Side-chain swaps in a nanobody designed against serine acetyltransferase

The target was serine acetyltransferase from Bacillaceae, possibly a single domain of it.

Target sequence: MYNKNSKVSKLLYYFLFFLLYIPYKHITGVEIHPEAKIGEGLFIPHCTSIIISKSAVIGNEATIHQCTTIGLNYKTNKAPILGDNVFIGTNSSIVGGINIGDNVKVLPNSTVTKDFSKDLIIGGVPAKIIKENNILKDL

Starting nanobody, numbered sequentially along the chain: QVQLVESGGGLVQPRGSLRLSCAASGFTSPIIEMSWYRQAPGKEREMVSTILAKSGSTNYSDSVKGRFTISRDNAKNTVYLHMNSLKPEDTAVYYCNAGDYKDDPWGQGTQVTVSS

All structures and binding outcomes described here were estimated by computation, and none was measured.

1. The swaps L52V and S55A, both in CDR2, greatly reduced predicted binding. In the parent, here the starting nanobody, L52 lay against target D119 and E132, while S55 hydrogen-bonded to E132 through both backbone and side chain. The variant could not be placed reliably on the target. Valine has a shorter reach than leucine and alanine lacks the serine hydroxyl, so either swap may have loosened this patch.

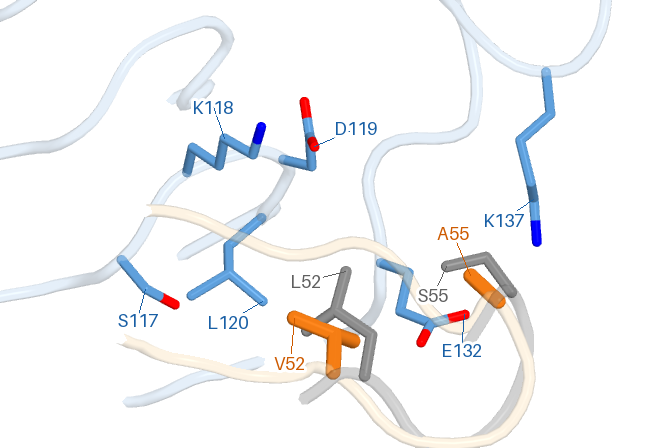
L52V and S55A beside target D119, L120 and E132, with old side chains in gray, new ones in orange and target residues in blue. Dashes in these pictures mark polar contacts in a single prediction; only those that persist from model to model count as bonds in the text.

2. Combining I32H in CDR1 with L52M and K54Y in CDR2 sharply reduced predicted binding. The parent's I32 rested on target I129 and K131, and its K54 made a backbone hydrogen bond to target E132. No dependable complex emerged. A polar histidine may suit the hydrocarbon surface of I129 poorly, although its effect could not be separated from those of the CDR2 swaps.

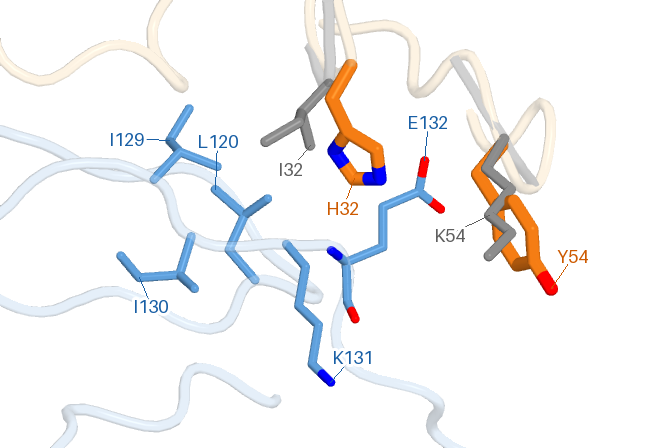
I32H and K54Y, overlaid on the parent's pose, near target I129, K131 and E132.

3. With K54N and T58Q in CDR2 and K102W in CDR3, predicted binding was reduced. K54 and T58 had formed backbone hydrogen bonds to target E132 and K118, respectively, and K102 had only grazed target K128. Backbone bonds can in principle survive a change of side chain, and the variant's position was uncertain, so the contacts did not explain the loss.

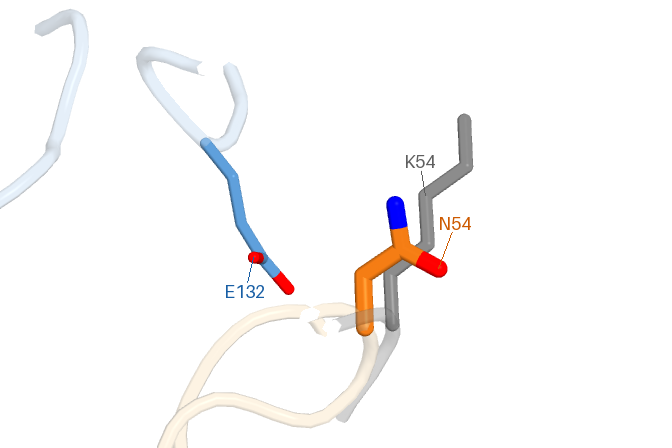
The binder's K54N swap beside target E132.

4. The pairing of S57R in CDR2 with K102M reduced predicted binding. Both sites were peripheral in the parent, with S57 brushing target K118 and D119 and K102 just reaching target K128. The variant had no well-defined placement. Arginine might pair with an aspartate, but its bulk and the nearby positive charge of K118 may have counted against it.

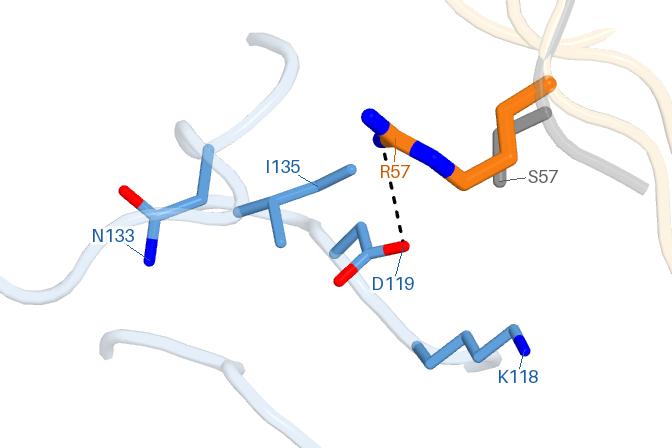
S57R with target K118, D119, N133 and I135.

5. A variant carrying I32V, S55A and S57G showed greatly reduced predicted binding. Its contacts could not be assigned, but each swap removed something. Valine offered less surface to target I129 and K131, alanine lacked the hydroxyl that had bonded to target E132, and glycine left no side chain near target K118 and D119. Lost contact and a more flexible CDR2 were both plausible causes.

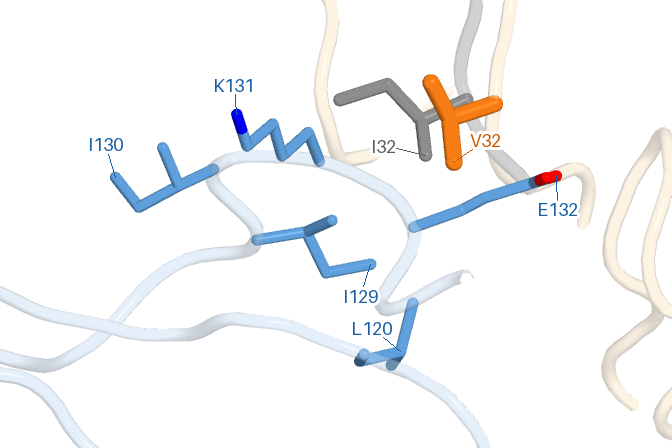
I32V among target L120, I129, I130, K131 and E132.

6. When L52I and S57G were joined by G99R in CDR3, predicted binding was strongly reduced. G99 had made no consistent contact with the target, and the variant gave no trustworthy arrangement. A long, charged arginine may have been hard to accommodate where there had been no side chain. Isoleucine, which branches closer to the backbone than leucine, may also have fitted less well against target D119 and E132.

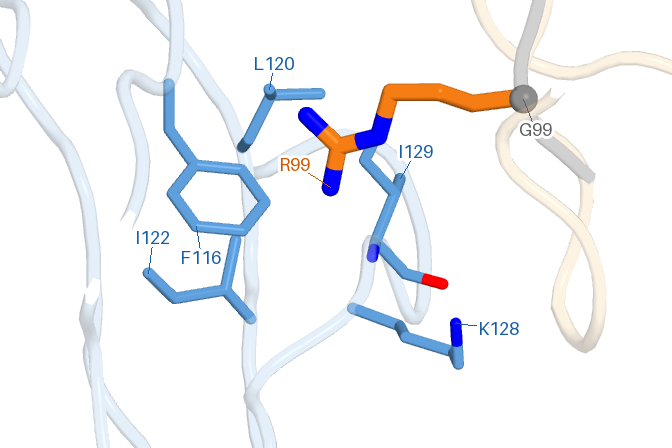
G99R, superimposed on the parent's pose, with target F116, L120, I122, K128 and I129.

7. The adjacent CDR2 swaps L52P and A53L reduced predicted binding by a wide margin. In the parent, L52 had sat against target D119 and E132, and A53 began a run of residues making backbone hydrogen bonds to E132. Proline restricts the backbone and has no amide hydrogen, so it may have distorted this loop, though the modelled complex was too uncertain to confirm that.

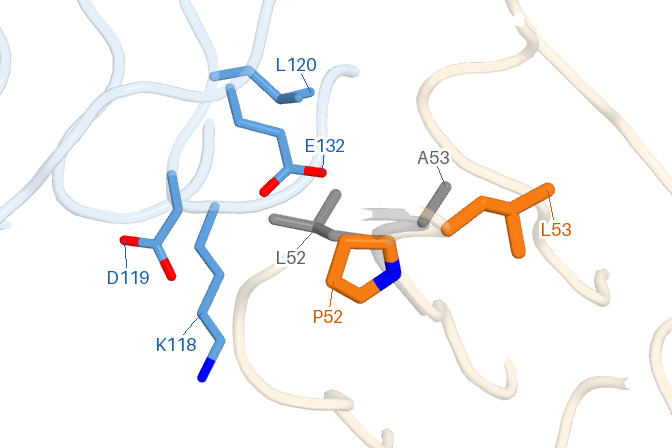
L52P and A53L, laid onto the parent's pose, near target D119, L120 and E132.

8. After L52R and the CDR3 swap Y101F, predicted binding was again greatly reduced. Y101 had only skimmed target K128, I129 and I130, and phenylalanine removed just its hydroxyl. Arginine at 52 might seem a match for the target's acidic D119 and E132, yet no reliable binding mode appeared. Leucine's shape may have mattered more there than a complementary charge.

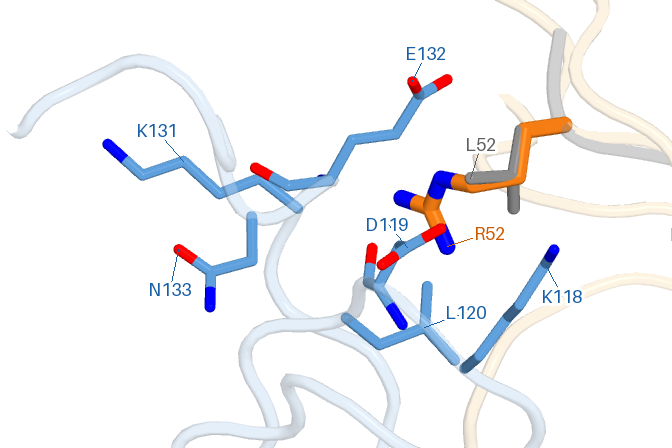
L52R, overlaid on the parent's pose, among target K118, D119, L120 and E132.

9. Together, I32L and K54R produced a large reduction in predicted binding. Both swaps kept the character of the original residue, one hydrophobic and the other positive, but the variant could not be positioned with confidence. Since K54 had engaged target E132 through a backbone bond, a need for isoleucine's particular shape against target I129 and K131 was one reasonable, unproven reading.

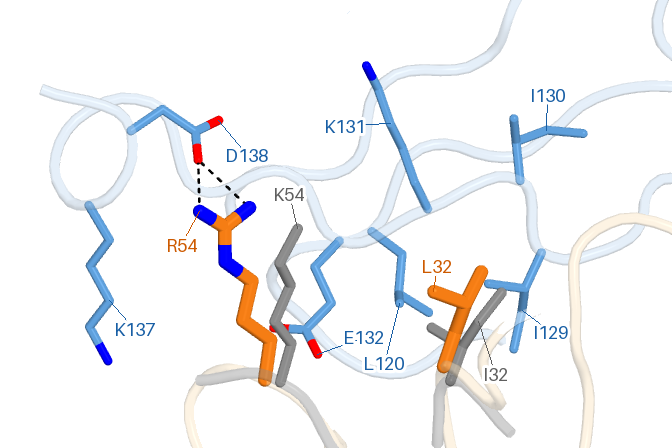
I32L and K54R with target I129, K131, E132 and D138.

10. The swaps A53R, G99A and Y101L improved predicted binding, and this variant became the parent. R53 kept the backbone hydrogen bond to target E132, and A99 made light contact with target I129, where glycine had made no steady contact. L101 settled against target I130, replacing the tyrosine's glancing contacts. Better hydrophobic contact with this target strand probably contributed, although no swap was tested alone.

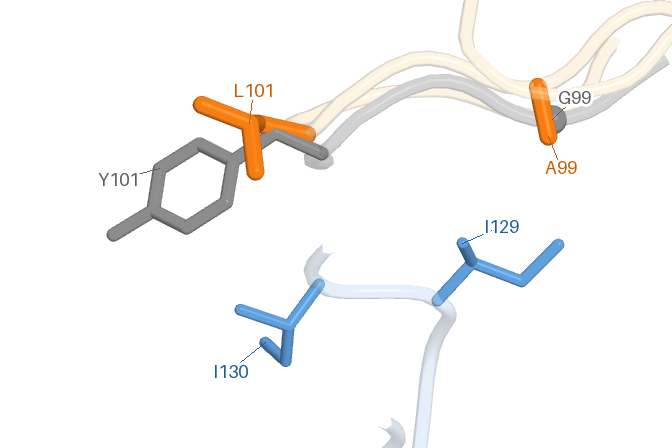
Y101L and G99A beside target I129 and I130.

11. On the new parent, R53Y, S57E and L101F sharply reduced predicted binding. In that parent, S57 hydrogen-bonded to target D119, R53 made its backbone bond to target E132, and L101 lay on target I130. The variant's placement was unresolved. Glutamate may have been repelled by D119, and a rigid phenyl ring may have matched I130 less well than leucine did.

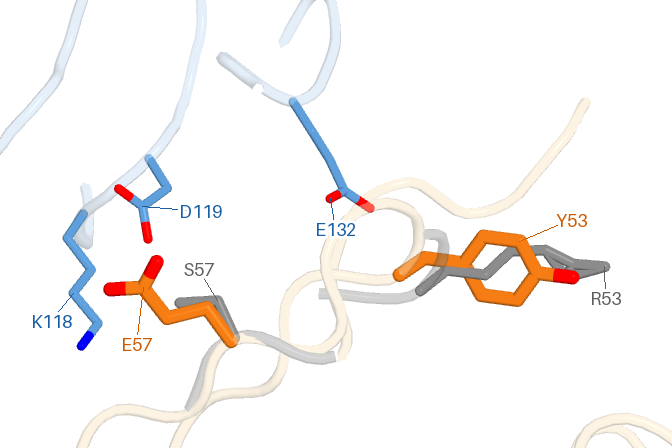
S57E and R53Y, superimposed on the parent's pose, with target K118, D119 and E132.

12. With I32N, L52G and T58R, predicted binding was heavily reduced. I32 had leaned on target I129 and K131, and L52 in this parent met target L120 as well as D119 and E132. No credible complex was obtained. Asparagine and glycine probably gave up much of that nonpolar contact, while arginine added positive charge near target K118, the backbone bonding partner of T58.

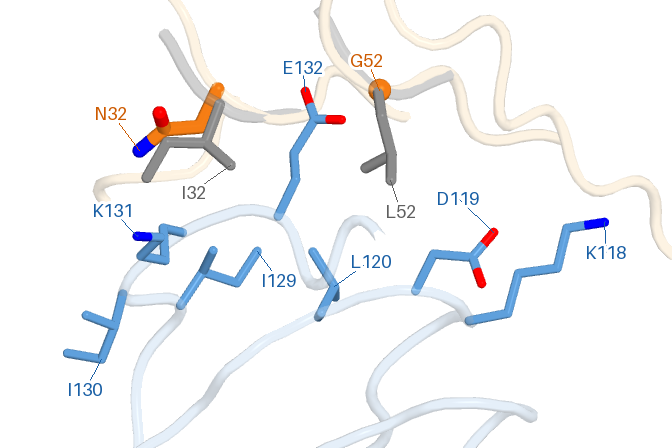
I32N and L52G, laid onto the parent's pose, near target D119, L120, I129 and K131.

13. Swapping in L52I, S57T and T58L, all within CDR2, greatly reduced predicted binding. The new contacts could not be established. Isoleucine and threonine retained the chemistry of the residues they replaced but added a branch next to the backbone, which may have disturbed the fit around target D119. Leucine at 58 might also have shifted the backbone bond to target K118.

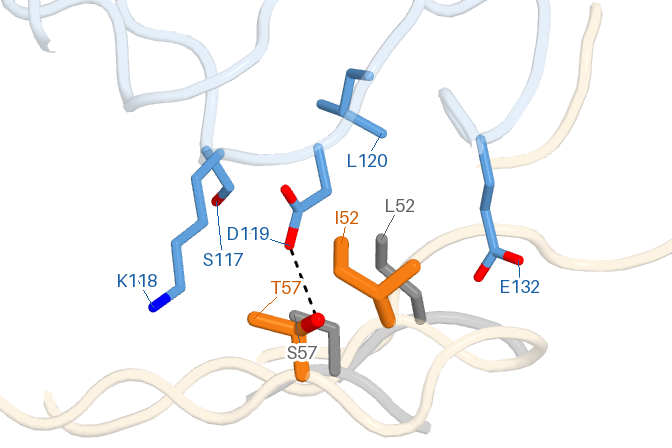
L52I and S57T beside target K118, D119, L120 and E132.

14. For the variant with I32F and L101D, predicted binding was strongly reduced. Both original residues had rested on the same target strand, I32 on I129 and K131 and L101 on I130, and the variant had no convincing placement. Phenylalanine may have been too bulky for the first site, while aspartate would have set a charge against a hydrophobic side chain at the second.

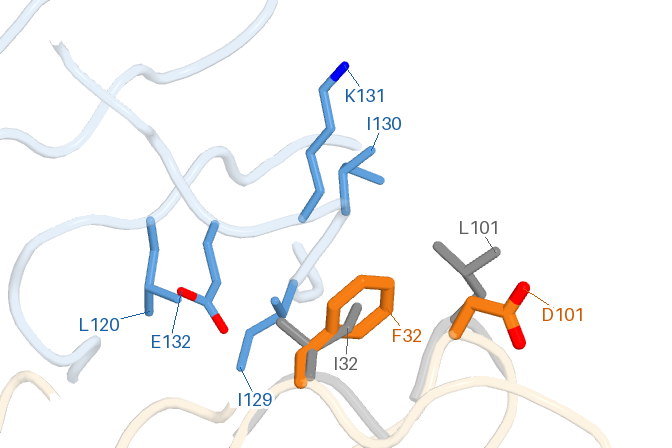
I32F and L101D along target I129, I130, K131 and E132.

15. E33Q in CDR1, combined with K54N and K102Y, improved predicted binding, and all three swaps were carried forward. Q33 lay against target I129 as glutamate had, and N54 preserved both the backbone bond and the close contact with target E132. Y102 made no persistent contact, whereas lysine had grazed target K128. These contacts did not account for the gain, though a neutral amide may be easier to bury beside I129. K54N had also appeared in variant 3, where predicted binding was reduced, so it did not decide the outcome alone.

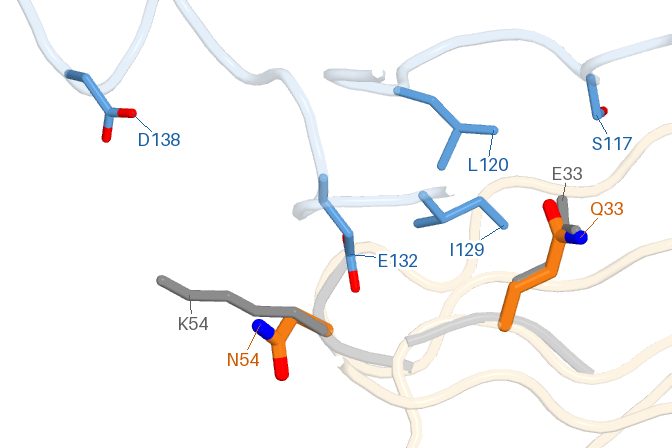
E33Q and K54N with target S117, L120, I129 and E132.

16. Introducing I32L with the CDR3 swaps A99T and D100Y greatly reduced predicted binding. All three positions had bordered target I129, with I32 in close contact and A99 and D100 only just reaching it. The variant's binding mode remained uncertain. Larger residues at 99 and 100 may have crowded the strand, and the result was again consistent with leucine being a poor substitute at 32.

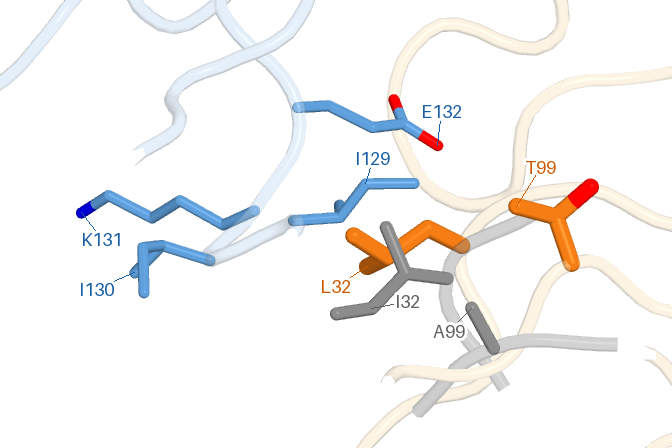
I32L and A99T near target I129, I130, K131 and E132.

17. With T50N in CDR2 and D100S, predicted binding was improved, and both swaps were kept. N50 hydrogen-bonded to target S117 as threonine had, though without threonine's close packing, and S100 brushed target I129 much as aspartate had. Elsewhere, the binder's unchanged N59 came to rest against target K118. A small adjustment of CDR2 may therefore have helped, but neither swap could be credited individually.

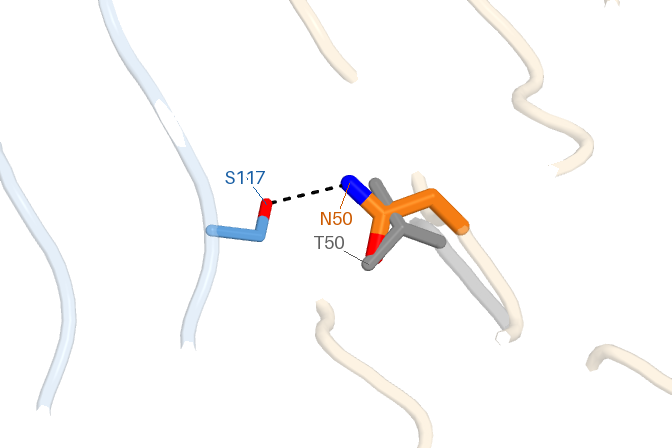
The binder's T50N swap beside target S117.

Variant 17 was the best design overall, carrying E33Q, T50N, A53R, K54N, G99A, D100S, Y101L and K102Y. Its predicted binding was greatly improved over that of the starting nanobody, and its interface was modelled with moderate confidence.

Final sequence: QVQLVESGGGLVQPRGSLRLSCAASGFTSPIIQMSWYRQAPGKEREMVSNILRNSGSTNYSDSVKGRFTISRDNAKNTVYLHMNSLKPEDTAVYYCNAASLYDDPWGQGTQVTVSS

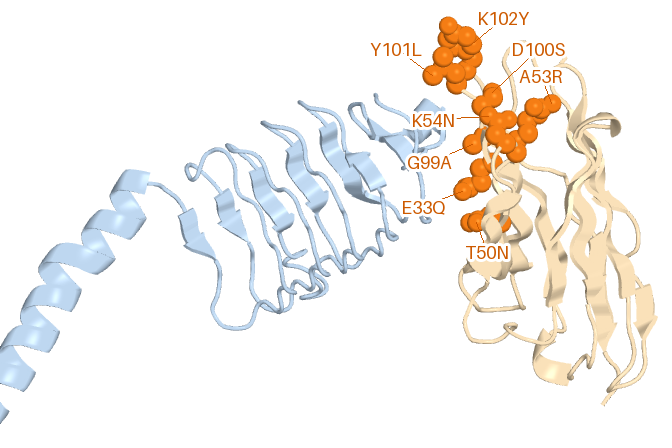
The whole final complex, with the target in pale blue, the binder in pale orange and side chains that differ from the start as orange spheres.

Because swaps were always made in groups, the preference at any one position remained an inference. Along the target strand from K128 to E132, the predictions favored aliphatic binder side chains of moderate size: I32 against I129 and K131, and L101 against I130, with a backbone hydrogen bond to K128 in the final design. Around target I129, they favored a neutral Q33 and small residues at 99 and 100. The binder's acidic D104, never varied, supplied a salt bridge to target K114.

In CDR2, the predictions favored leucine at 52 against target D119 and E132, and a loop that let residues 53 to 55 make backbone hydrogen bonds to E132, with arginine accommodated at 53 and asparagine at 54. Compact polar residues completed the interface: S55 bonded to target E132, S57 to target D119 and N50 to target S117, while T58 and N59 engaged target K118.

The clearest changes to avoid were replacements of I32 or L52, since every variant altering either had greatly reduced predicted binding, even when the swap was conservative. The predictions also disfavored variants that replaced S55, S57 or T58, enlarged position 99 beyond alanine, or placed phenylalanine or aspartate at 101.